The target is a protein annotated as "Transposase and inactivated derivatives, IS30 family", from Bacillota; the sequence may be one domain of it.

Target: MAVYKSITFDNRKKIAALYAKGMSISDISDEVGVALRTLYVELKRGATGKLDQNQRPAYDPVLAQRTYQENIRRRGSGPKRKEVKK

The binder is an antibody Fv, with heavy-chain residues marked H: and light-chain residues marked L:, each chain numbered sequentially from its first residue.

Starting design: VH: QVQLVQSGGEVKKPGASVKVSCKASGYTFTRFLISWVRQAPGQGLEWMGWIDPKSGKTNYEQKFQGRVTMTTDTSTGTAYMELRSLTSDDTAVYYCARSLGGVDDPGLRHALDVWGQGTTVTVSS VL: DIQLTQSPDSLAVSLGERATINCKSSQSLYDEDIGQLLLAWYQQKPGQPPKLLIYWADVRVSGVPDRFSGSGSGTDFTLTISSLQAEDVAVYYCQQYLSSPVTFGGGTKVDIK

Computed backbone of the complex, before any changes:
């Protein structure tokens, strides 16, 4: 099941906690109930380029949330971006 | 610090074997694959295969099947690559390198983030 | 096997100018099961092992200067050095890790003009 629209910040925190324990990406997919593809796309959104405490590529849920929000803004951009002034 | 330290260079005659060691430190050795890559003088990089230190499972590039054996000693965190029936075409620098992930992390397991310093093997008659 | 063709074989660029290195794959490097492009870039200086710069086509490893960037889609990939520095003189390799056997491009030597 694609859960791209259902990934919440609470889900991101849960992913981060399990990932920090060293759980495999496939097991995290099963535990959180997100498709493997969705989880890998999410890991890239939060990729810092650093290694985590398990010496695996780090995942930052705050960065992932910002990246997701930025990607959504760009897809809906164009004339409306200029019209969003306060 | 994640680090891979390899054994010293060797000079061999054709038909001999060489066994290169790769001592890992700074991470959980059994969590990540070790790949072996070689580079002949003035040439590019050639992948030889990988080993999963947890299971001992290997995957060898076809041209090395039957001539290469990759092993690990998990008690010392050391990987080994033995290449048999050497010819002058095997003269190269041999590298071990750690993957970003293990066999259970398919999107990470073959990008190579930490490399050993290299071991020069010279095969001359 | 997946073949990677790098171009150019060598390239001379003035300090502070843009260097562009291309890597073309014989087949798509997009893994549909995980939604990622499985291409990496390495820098190798004389007498040194390769150093991973970029994985998943565009994720820069920590400690790699932000003048290095990767891009691409499907079969066509680019490594860009936005403002070449003296310490960037090296050979650069692309690598696919979609399928066995793992393969590397032939390398691109970058020099100061």
């Amino acid at each position: 099941m694609a859960v791209y629209k259902s990934i919440t910040f609470d889900n991101r925190k849960k992913i981060a906690a399990l990932y920090a324990k060293g759980m495999s990406i496939s097991d995290i997919s099963d535990e959180v109930g997100v498709a493997l593809r969705t989880l890998y796309v999410e890991l890239k959104r939060g990729a810092t380029g650093k290694l985590d405490q398990n010496q695996r590529p780090a995942y930052d849920p705050v960065l992932a949330q910002r990246t997701y929000q930025e990607n959504i803004r760009r897809r809906g951009s164009g004339p409306k971006r200029k019209e969003v002034k306060k | 610090q994640v680090q891979l330290v390899q054994s010293g260079g060797e000079v061999k005659k054709p038909g001999a074997s060489v066994k290169v060691s790769c001592k890992a430190s700074g991470y959980t050795f059994t969590r990540f694959l070790i790949s072996w890559v070689r580079q002949a003088p003035g040439q590019g990089l050639e992948w030889m295969g990988w080993i999963d230190p947890k299971s001992g499972k290997t995957n060898y590039e076809q041209k090395f099947q039957g001539r290469v054996t990759m092993t690990t000693d998990t008690s010392t965190g050391t990987a080994y690559m033995e290449l048999r029936s050497l010819t002058s075409d095997d003269t190269a620098v041999y590298y071990c390198a750690r993957s970003l992930g293990g066999v259970d992390d398919p999107g990470l397991r073959h990008a190579l983030d930490v490399w050993g310093q290299g071991t020069t093997v010279t095969v001359s008659s | 096997d997946i073949q990677l063709t790098q171009s150019p074989d060598s390239l001379a660029v003035s300090l502070g100018e843009r260097a562009t290195i291309n890597c073309k794959s014989s087949q798509s490097l997009y893994d549909e099961d995980i939604g990622q492009l499985l291409l990496a870039w390495y820098q190798q200086k004389p007498g040194q092992p390769p150093k991973l710069l970029i994985y998943w086509a565009d994720v820069r490893v920590s400690g790699v200067p932000d003048r290095f960037s990767g891009s691409g889609s499907g079969t066509d990939f680019t490594l860009t050095i936005s403002s070449l520095q003296a310490e960037d003189v090296a050979v650069y390799y692309c690598q696919q890790y979609l399928s066995s056997p793992v393969t590397f491009g032939g390398g691109t030597k970058v020099d100061i003009k």

Everything said here about structure and binding comes from computed models, not from measurements.

## Trial 1: H:Asp105Ser + L:Tyr30Phe

The first mutant carried two changes. H:Asp105, in CDR-H3, formed a salt bridge with the target's Arg56, hydrogen-bonded to the backbone of the target's Ile25 and packed against that same residue. L:Tyr30, in CDR-L1, hydrogen-bonded to the target's Arg37. Serine is short and uncharged; phenylalanine keeps the ring of tyrosine but not its hydroxyl.

Probably, H:Asp105Ser + L:Tyr30Phe left the binder binding the target much less tightly, so the starting design remained the current lead. H:Ser105 made only glancing contact with the target's Ile25, Tyr40 and Arg56, while L:Phe30 still packed on Arg37 without the hydrogen bond. Elsewhere, H:Phe32 lost its packing on Arg56 and L:Ile34 its packing on Leu36. Losing a negative charge opposite an arginine is a likely contributor, but the two changes came together and their shares cannot be separated.

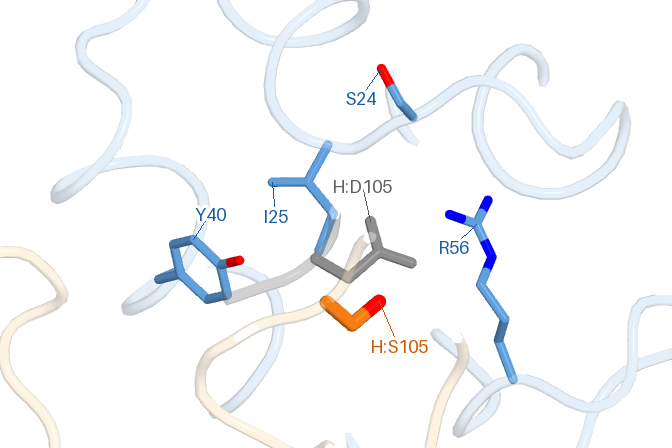
Close-up of H:Asp105Ser with the target's Ser24, Ile25, Tyr40 and Arg56; the old side chain is gray, the new one orange and the target's residues blue. Here and below, any dashes link polar atoms that lie close in one sampled model; the description keeps to bonds found in a majority of the models.

## Trial 2: L:Val59Glu

L:Val59, in CDR-L2, packed on the target's Lys44, next to L:Asp58, which formed a salt bridge with that same lysine. The change put a second acidic residue beside it.

Think of L:Val59Glu as a severe predicted downgrade to binding; the current lead was unchanged. L:Glu59 only grazed the target's Lys44 and Ala47. A backbone-to-backbone hydrogen bond appeared between L:Asp33 and the target's Arg37, but L:Gln36 stopped packing on Lys44, H:Tyr27 on Gln55 and H:Phe32 on Arg56. Charge alone would have suggested a benefit near a lysine, so the likelier explanation is the loss of nonpolar packing by the valine.

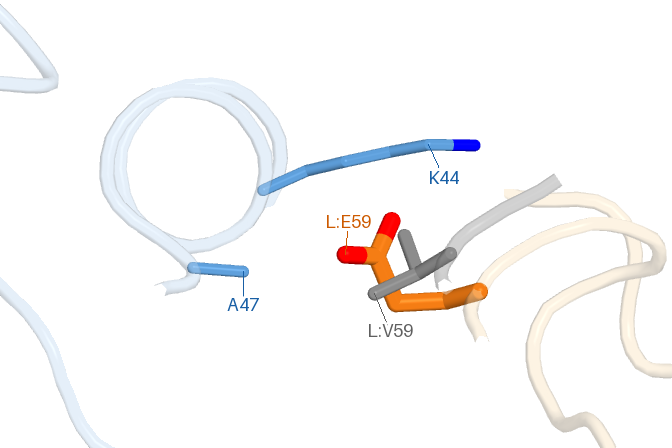
Close-up of L:Val59Glu with the target's Lys44 and Ala47.

## Trial 3: L:Glu32Gln

L:Glu32, in CDR-L1, met the target through its own backbone, which hydrogen-bonded to Arg37. The change to glutamine removed the negative charge while keeping a side chain of similar size.

L:Glu32Gln probably made no difference to binding, and the current lead stayed in place. L:Gln32 kept the same backbone hydrogen bond to the target's Arg37. The contact that mattered here seems not to have depended on the side chain's charge, even with an arginine close by.

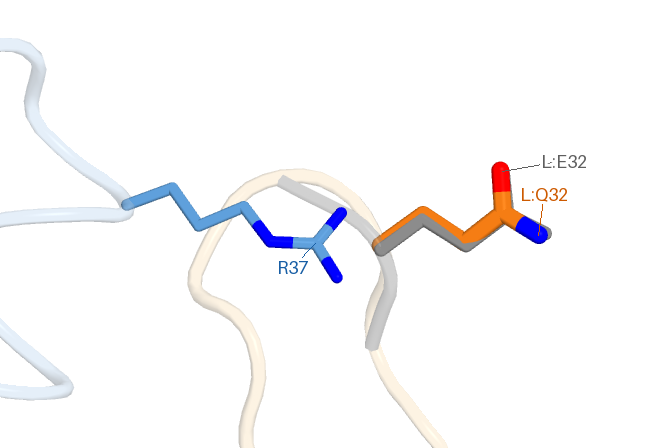
Close-up of L:Glu32Gln with the target's Arg37.

## Trial 4: L:Ile34Asp

L:Ile34, also in CDR-L1, packed on the target's Leu36 and Tyr40. The change replaced this greasy side chain with a shorter, charged one.

After L:Ile34Asp, the binder was predicted to hold on to the target far more loosely than the current lead did, so the lead was kept. L:Asp34 still packed on Tyr40 but no longer on Leu36. The heavy chain rearranged too. H:Phe32 packed on the target's Leu51, H:Leu108 packed on Ile25, and the backbone of H:Thr28 hydrogen-bonded to Gln55; in exchange, H:Val2 and H:Tyr27 lost their packing on Gln55, and H:Phe32 lost Arg56. A charged carboxylate is probably a poor match for the nonpolar surface of Leu36.

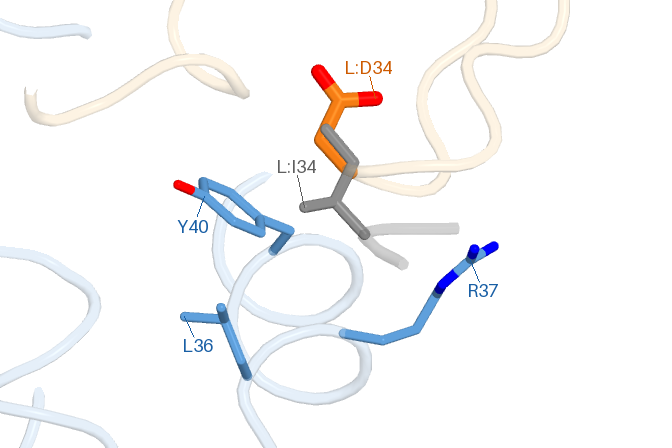
Close-up of L:Ile34Asp with the target's Leu36, Arg37 and Tyr40.

## Trial 5: H:Tyr27Glu

H:Tyr27, in CDR-H1, packed its aromatic ring on the target's Gln55. The change put a flexible, negatively charged side chain there.

Once the H:Tyr27Glu variant was adopted, the binder was predicted to bind the target more loosely, and the current lead carried on. H:Glu27 made no lasting contact with the target. The simplest reading is that the broad ring had been covering Gln55 and glutamate did not replace it.

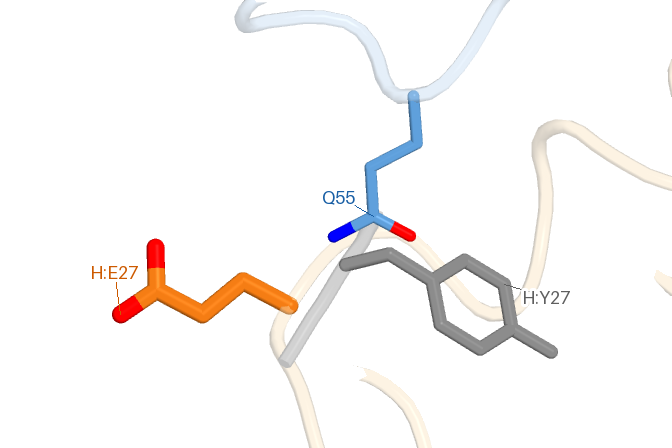
Close-up of H:Tyr27Glu with the target's Gln55.

## Trial 6: H:Asp104Trp

H:Asp104, in CDR-H3, sat at the edge of the interface, with only slight contact to the target's Ser24 and Ser26. The change was a large one in bulk, from a small acid to the largest aromatic side chain.

Swapped into the current lead, the H:Asp104Trp change was predicted to impair binding to the target, and it was not carried forward. For all its size, H:Trp104 did no more than brush Ser24. The contacts do not say why binding should suffer; they show only that the added bulk found no new partner on the target.

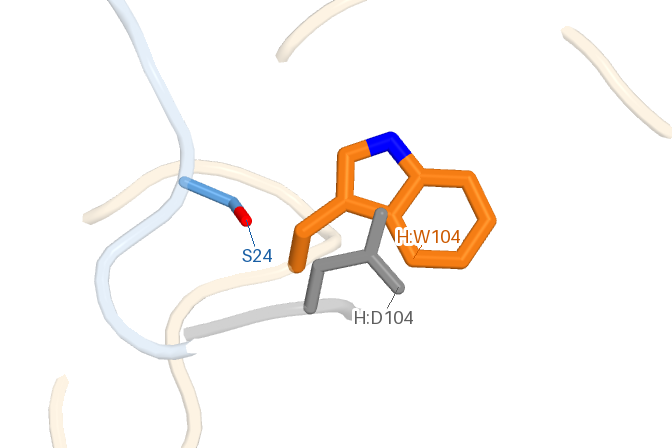
Close-up of H:Asp104Trp with the target's Ser24.

## Trial 7: H:Arg98Tyr

H:Arg98, in CDR-H3, used its side chain to hydrogen-bond to the backbone of the target's Gln55. Tyrosine is also able to hydrogen-bond, but it is uncharged and shaped quite differently.

Probably, H:Arg98Tyr left the binder binding the target much less tightly, and the current lead stood. H:Tyr98 kept no steady contact with the target. H:Phe32 picked up packing on Asn54, while L:Ser62 lost its packing on Gly49. The missing hydrogen bond to Gln55 is the likeliest cause.

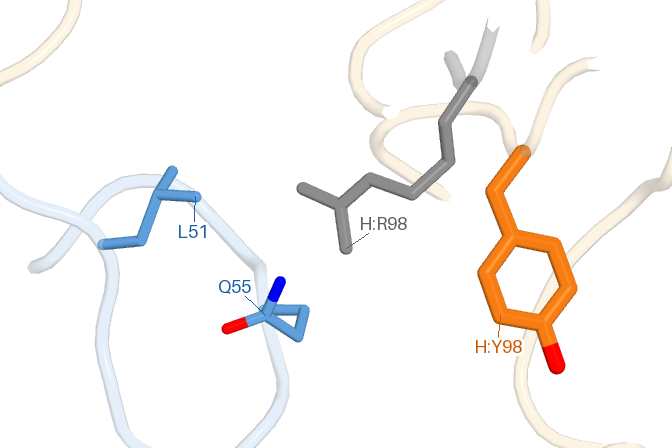
Close-up of H:Arg98Tyr with the target's Leu51 and Gln55.

## Trial 8: H:Phe32Leu + L:Tyr55Phe

This mutant had a change in each chain. H:Phe32, in CDR-H1, packed on the target's Gln55 and Arg56. L:Tyr55, a framework residue, packed on Pro57. The first change gave up an aromatic ring for a smaller nonpolar side chain; the second removed only a hydroxyl.

Think of H:Phe32Leu + L:Tyr55Phe as a predicted downgrade to binding, with the current lead again retained. H:Leu32 had only marginal contact with Gln55 and none listed with Arg56, whereas L:Phe55 still packed on Pro57. Nearby, H:Arg31 gained packing on Asn54, and the hydrogen bond from H:Arg98 moved off the backbone of Gln55 to another part of that residue. Loss of the ring at position 32 is the more visible change, though the pair was never split.

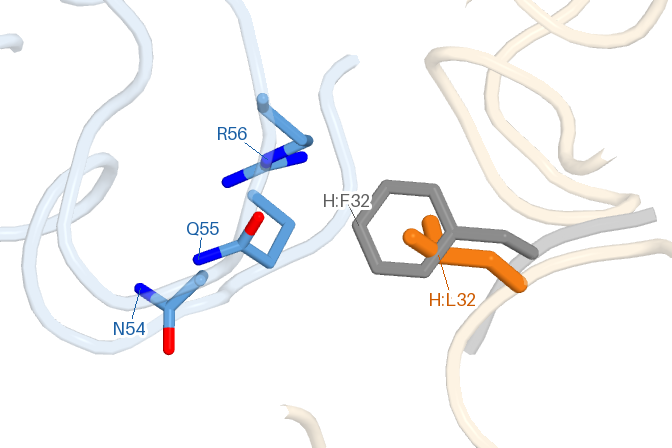
Close-up of H:Phe32Leu with the target's Asn54, Gln55 and Arg56.

## Trial 9: L:Ser62Arg

L:Ser62, in CDR-L2, shared a backbone-to-backbone hydrogen bond with the target's Gly49 and packed on Gly49 and Lys50. The change added a long, positively charged side chain.

L:Ser62Arg probably impaired binding, and the current lead was not replaced. The backbone hydrogen bond to Gly49 survived, and L:Arg62 still packed on Lys50, but its charge now lay close to that lysine's. Repulsion between the two positive charges is a plausible reason.

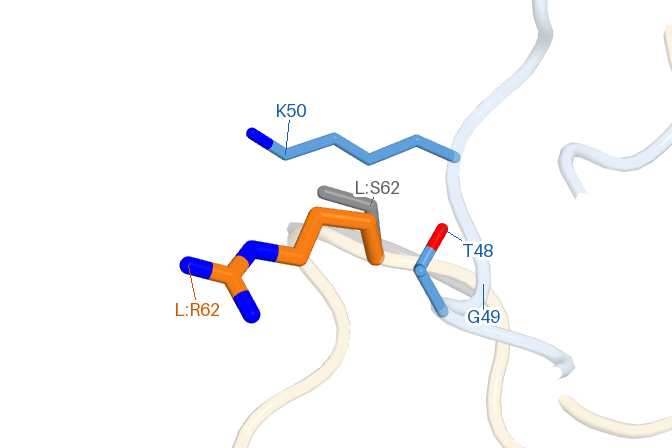
Close-up of L:Ser62Arg with the target's Thr48, Gly49 and Lys50.

## Trial 10: H:Asp104Gly

This change returned to H:Asp104, the CDR-H3 residue lightly touching the target's Ser24 and Ser26, and removed its side chain altogether.

After H:Asp104Gly, the binder was predicted to hold on to the target about as tightly as the current lead did, so the lead did not change. H:Gly104 lay lightly against Ser24, Ile25 and Ser26. The aspartate's side chain therefore seems to have contributed little, in keeping with its slight contacts.

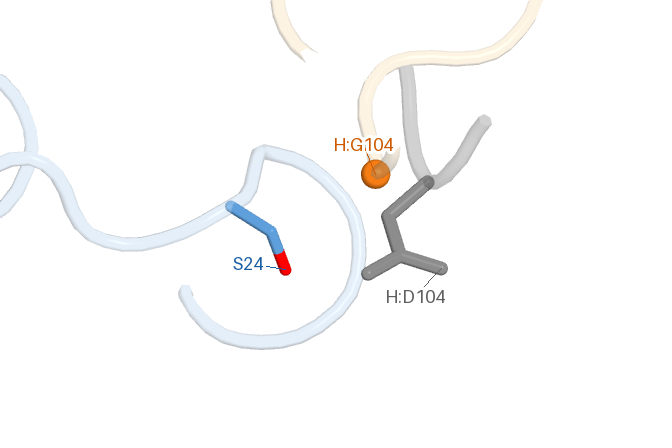
Close-up of H:Asp104Gly with the target's Ser24.

## Trial 11: L:Asp33Lys + L:Gln36Leu

Both changes fell in CDR-L1. L:Asp33 came only lightly against the target's Leu36 and Arg37. L:Gln36 hydrogen-bonded through its side chain to the backbone of Tyr40 and packed on Lys44. One change reversed a charge; the other swapped a polar side chain for a nonpolar one.

Once the L:Asp33Lys + L:Gln36Leu variant was adopted, the binder was predicted to bind the target more tightly. It became the current lead, and both changes were carried forward. L:Leu36 gave up the hydrogen bond but packed on Tyr40, Val41 and Lys44. L:Lys33 still had only light contact with Leu36 and Arg37. L:Val59 gained packing on Ala47, while L:Ser62 lost its packing on Gly49. The wider nonpolar contact of the leucine probably helped, but no mutant tested either change alone.

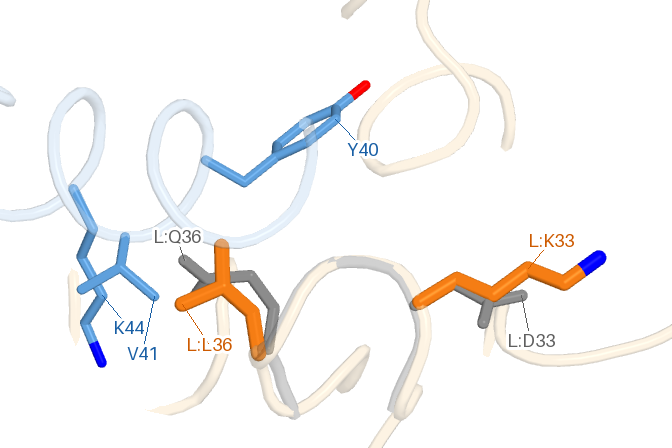
Close-up of L:Gln36Leu and L:Asp33Lys with the target's Tyr40, Val41 and Lys44.

## Trial 12: H:Gly102Tyr

H:Gly102, in CDR-H3, had no steady contact with the target. The change introduced a large aromatic side chain where there had been none.

Swapped into the current lead, the H:Gly102Tyr change was predicted to boost binding to the target. This mutant became the new lead, carrying H:Gly102Tyr together with the two CDR-L1 changes. H:Tyr102 packed on the target's Gly22 and Arg56. An aromatic ring can pack well against an arginine, which probably accounts for the gain.

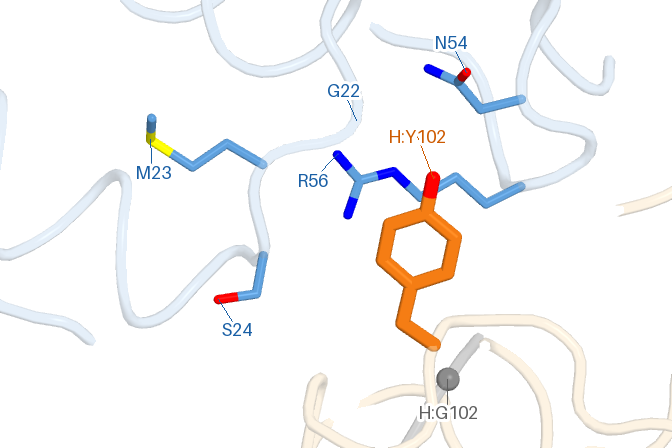
Close-up of H:Gly102Tyr with the target's Gly22, Met23, Ser24, Asn54 and Arg56.

## Trial 13: H:Gly101Pro + H:Asp105Pro

Two prolines went into CDR-H3. H:Gly101 lay lightly against the target's Arg56 and Pro57. H:Asp105 still held its salt bridge with Arg56, its hydrogen bond to the backbone of Ile25 and its packing on Ile25.

Probably, H:Gly101Pro + H:Asp105Pro left the binder binding the target much less tightly; the lead from the previous trial remained. The binder shifted on the target. H:Pro101 packed on Leu51 and Gln55, but H:Pro105 had no steady contact. H:Thr28 gained a hydrogen bond to Gln55, H:Phe32 packing on Leu51 and L:Trp56 packing on Pro57. Against that, H:Val2 and H:Tyr27 lost their packing on Gln55, and H:Arg31 its hydrogen bond to the backbone of Gly22. Proline cannot replace aspartate's charge, a likely part of the loss, although the effect of H:Gly101Pro cannot be separated from it.

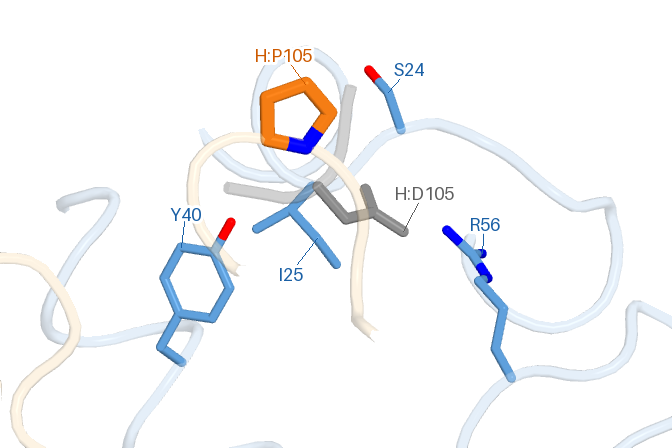
Close-up of H:Asp105Pro with the target's Ser24, Ile25, Tyr40 and Arg56.

## Trial 14: H:Gly101Gln + H:Asp104Ser

These changes also lay in CDR-H3. H:Gly101 had slight contact with the target's Arg56 and Pro57, and H:Asp104 with Ser24 and Ser26. Glutamine brought a long polar side chain; serine removed a charge.

Think of H:Gly101Gln + H:Asp104Ser as a neutral edit for predicted binding, leaving the current lead as it was. H:Gln101 hydrogen-bonded to the target's Tyr19 and packed on Ile25 and Arg56, while H:Ser104 merely skimmed Ser24. At the same time, H:Arg98 lost its packing on Gln55, H:Gly107 its backbone hydrogen bond to Tyr40, and H:Leu108 its packing on Pro57. The new contacts may simply have been offset by those losses.

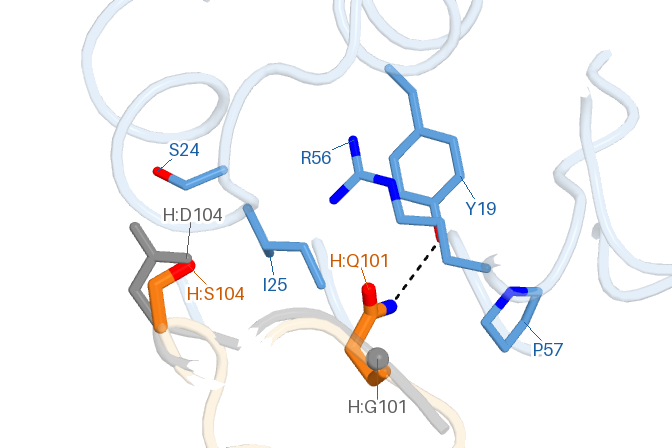
Close-up of H:Gly101Gln and H:Asp104Ser with the target's Tyr19, Ser24, Ile25, Arg56 and Pro57.

## Trial 15: L:Leu37Phe

L:Leu37, in CDR-L1, made slight contact with the target's Val84, near the end of the target chain. The change exchanged one nonpolar side chain for a larger, aromatic one.

L:Leu37Phe probably made no difference to binding, and the current lead was kept. L:Phe37 packed on Val84 and Lys86, and L:Ser73 gained a hydrogen bond to the backbone of Lys85. The contacts do not explain why these additions brought no predicted gain.

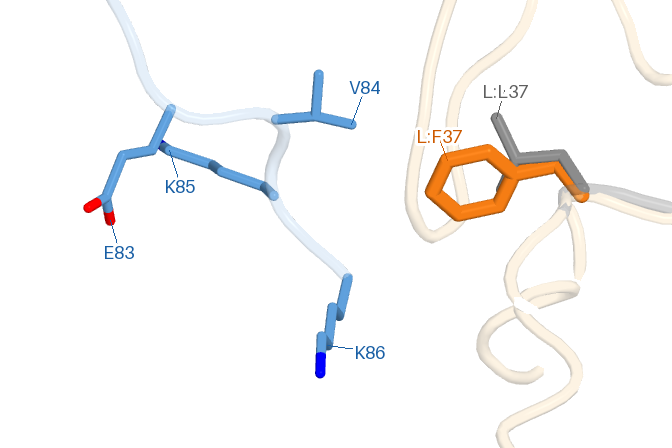
Close-up of L:Leu37Phe with the target's Glu83, Val84, Lys85 and Lys86.

## Trial 16: H:Tyr102Phe + L:Tyr30Leu

The last mutant paired a CDR-H3 change with one in CDR-L1. H:Tyr102 packed on the target's Gly22 and Arg56. L:Tyr30, which had hydrogen-bonded to Arg37 in the starting design, packed on Lys85 in the current lead. The first change removed a hydroxyl; the second replaced an aromatic ring with a smaller nonpolar side chain.

After H:Tyr102Phe + L:Tyr30Leu, the binder was predicted to hold on to the target about as tightly as the current lead did, so neither change was adopted. H:Phe102 packed on Gly22, Asn54 and Arg56, while L:Leu30 had no steady contact. L:Ile34 gained packing on Leu36, but H:Phe32 lost Arg56 and H:Arg98 lost its packing on Gln55. The ring at position 102 kept its main contacts without the hydroxyl, which suggests that the hydroxyl is not essential there.

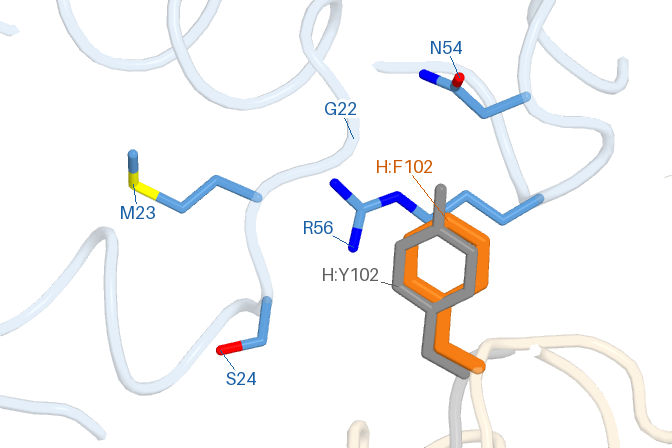
Close-up of H:Tyr102Phe with the target's Gly22, Met23, Ser24, Asn54 and Arg56.

## The final design

The best design overall was the mutant from trial 12: the starting antibody with L:Asp33Lys, L:Gln36Leu and H:Gly102Tyr. Its binding is predicted to be far better than that of the starting design, and the model is confident about the interface.

Final design: VH: QVQLVQSGGEVKKPGASVKVSCKASGYTFTRFLISWVRQAPGQGLEWMGWIDPKSGKTNYEQKFQGRVTMTTDTSTGTAYMELRSLTSDDTAVYYCARSLGYVDDPGLRHALDVWGQGTTVTVSS VL: DIQLTQSPDSLAVSLGERATINCKSSQSLYDEKIGLLLLAWYQQKPGQPPKLLIYWADVRVSGVPDRFSGSGSGTDFTLTISSLQAEDVAVYYCQQYLSSPVTFGGGTKVDIK

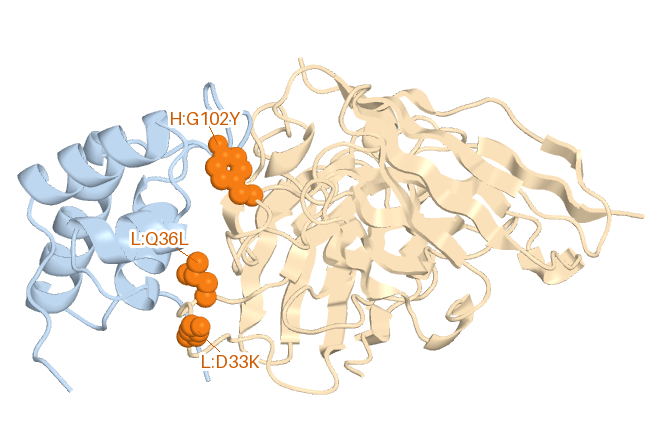
The whole final complex, with the target in pale blue, the binder in pale orange and the side chains that differ from the start as orange spheres.

## What this target wants from a binder

The predictions favor a heavy chain that grips the target's Gln55 and Arg56. Aromatic residues suit H:27 and H:32, an arginine at H:98 can hydrogen-bond to the backbone of Gln55, and an aromatic ring at H:102 can cover Gly22 and Arg56, with or without a hydroxyl. An aspartate at H:105 appears valuable for its salt bridge with Arg56 and its contacts with Ile25. Both replacements there fared much worse, though each came with a second change.

On the light chain, the predictions favor nonpolar side chains at L:34 and L:59, facing Leu36, Tyr40 and Lys44. Leucine at L:36 fits the same pattern, but its benefit was seen only alongside L:Asp33Lys. L:Asp58 already pairs with Lys44, and a second acid beside it at L:59 did not help. Near Lys50, L:62 is better left small and uncharged than made into an arginine.

Other positions look more forgiving. L:32 tolerated the loss of its charge, and H:104 accepted glycine but not tryptophan. Extra contact was no guarantee of improvement either, as L:37 showed. The predictions favor keeping the nonpolar and aromatic packing, matching acids to the target's basic residues where a salt bridge actually forms, and avoiding charge placed against its nonpolar surface.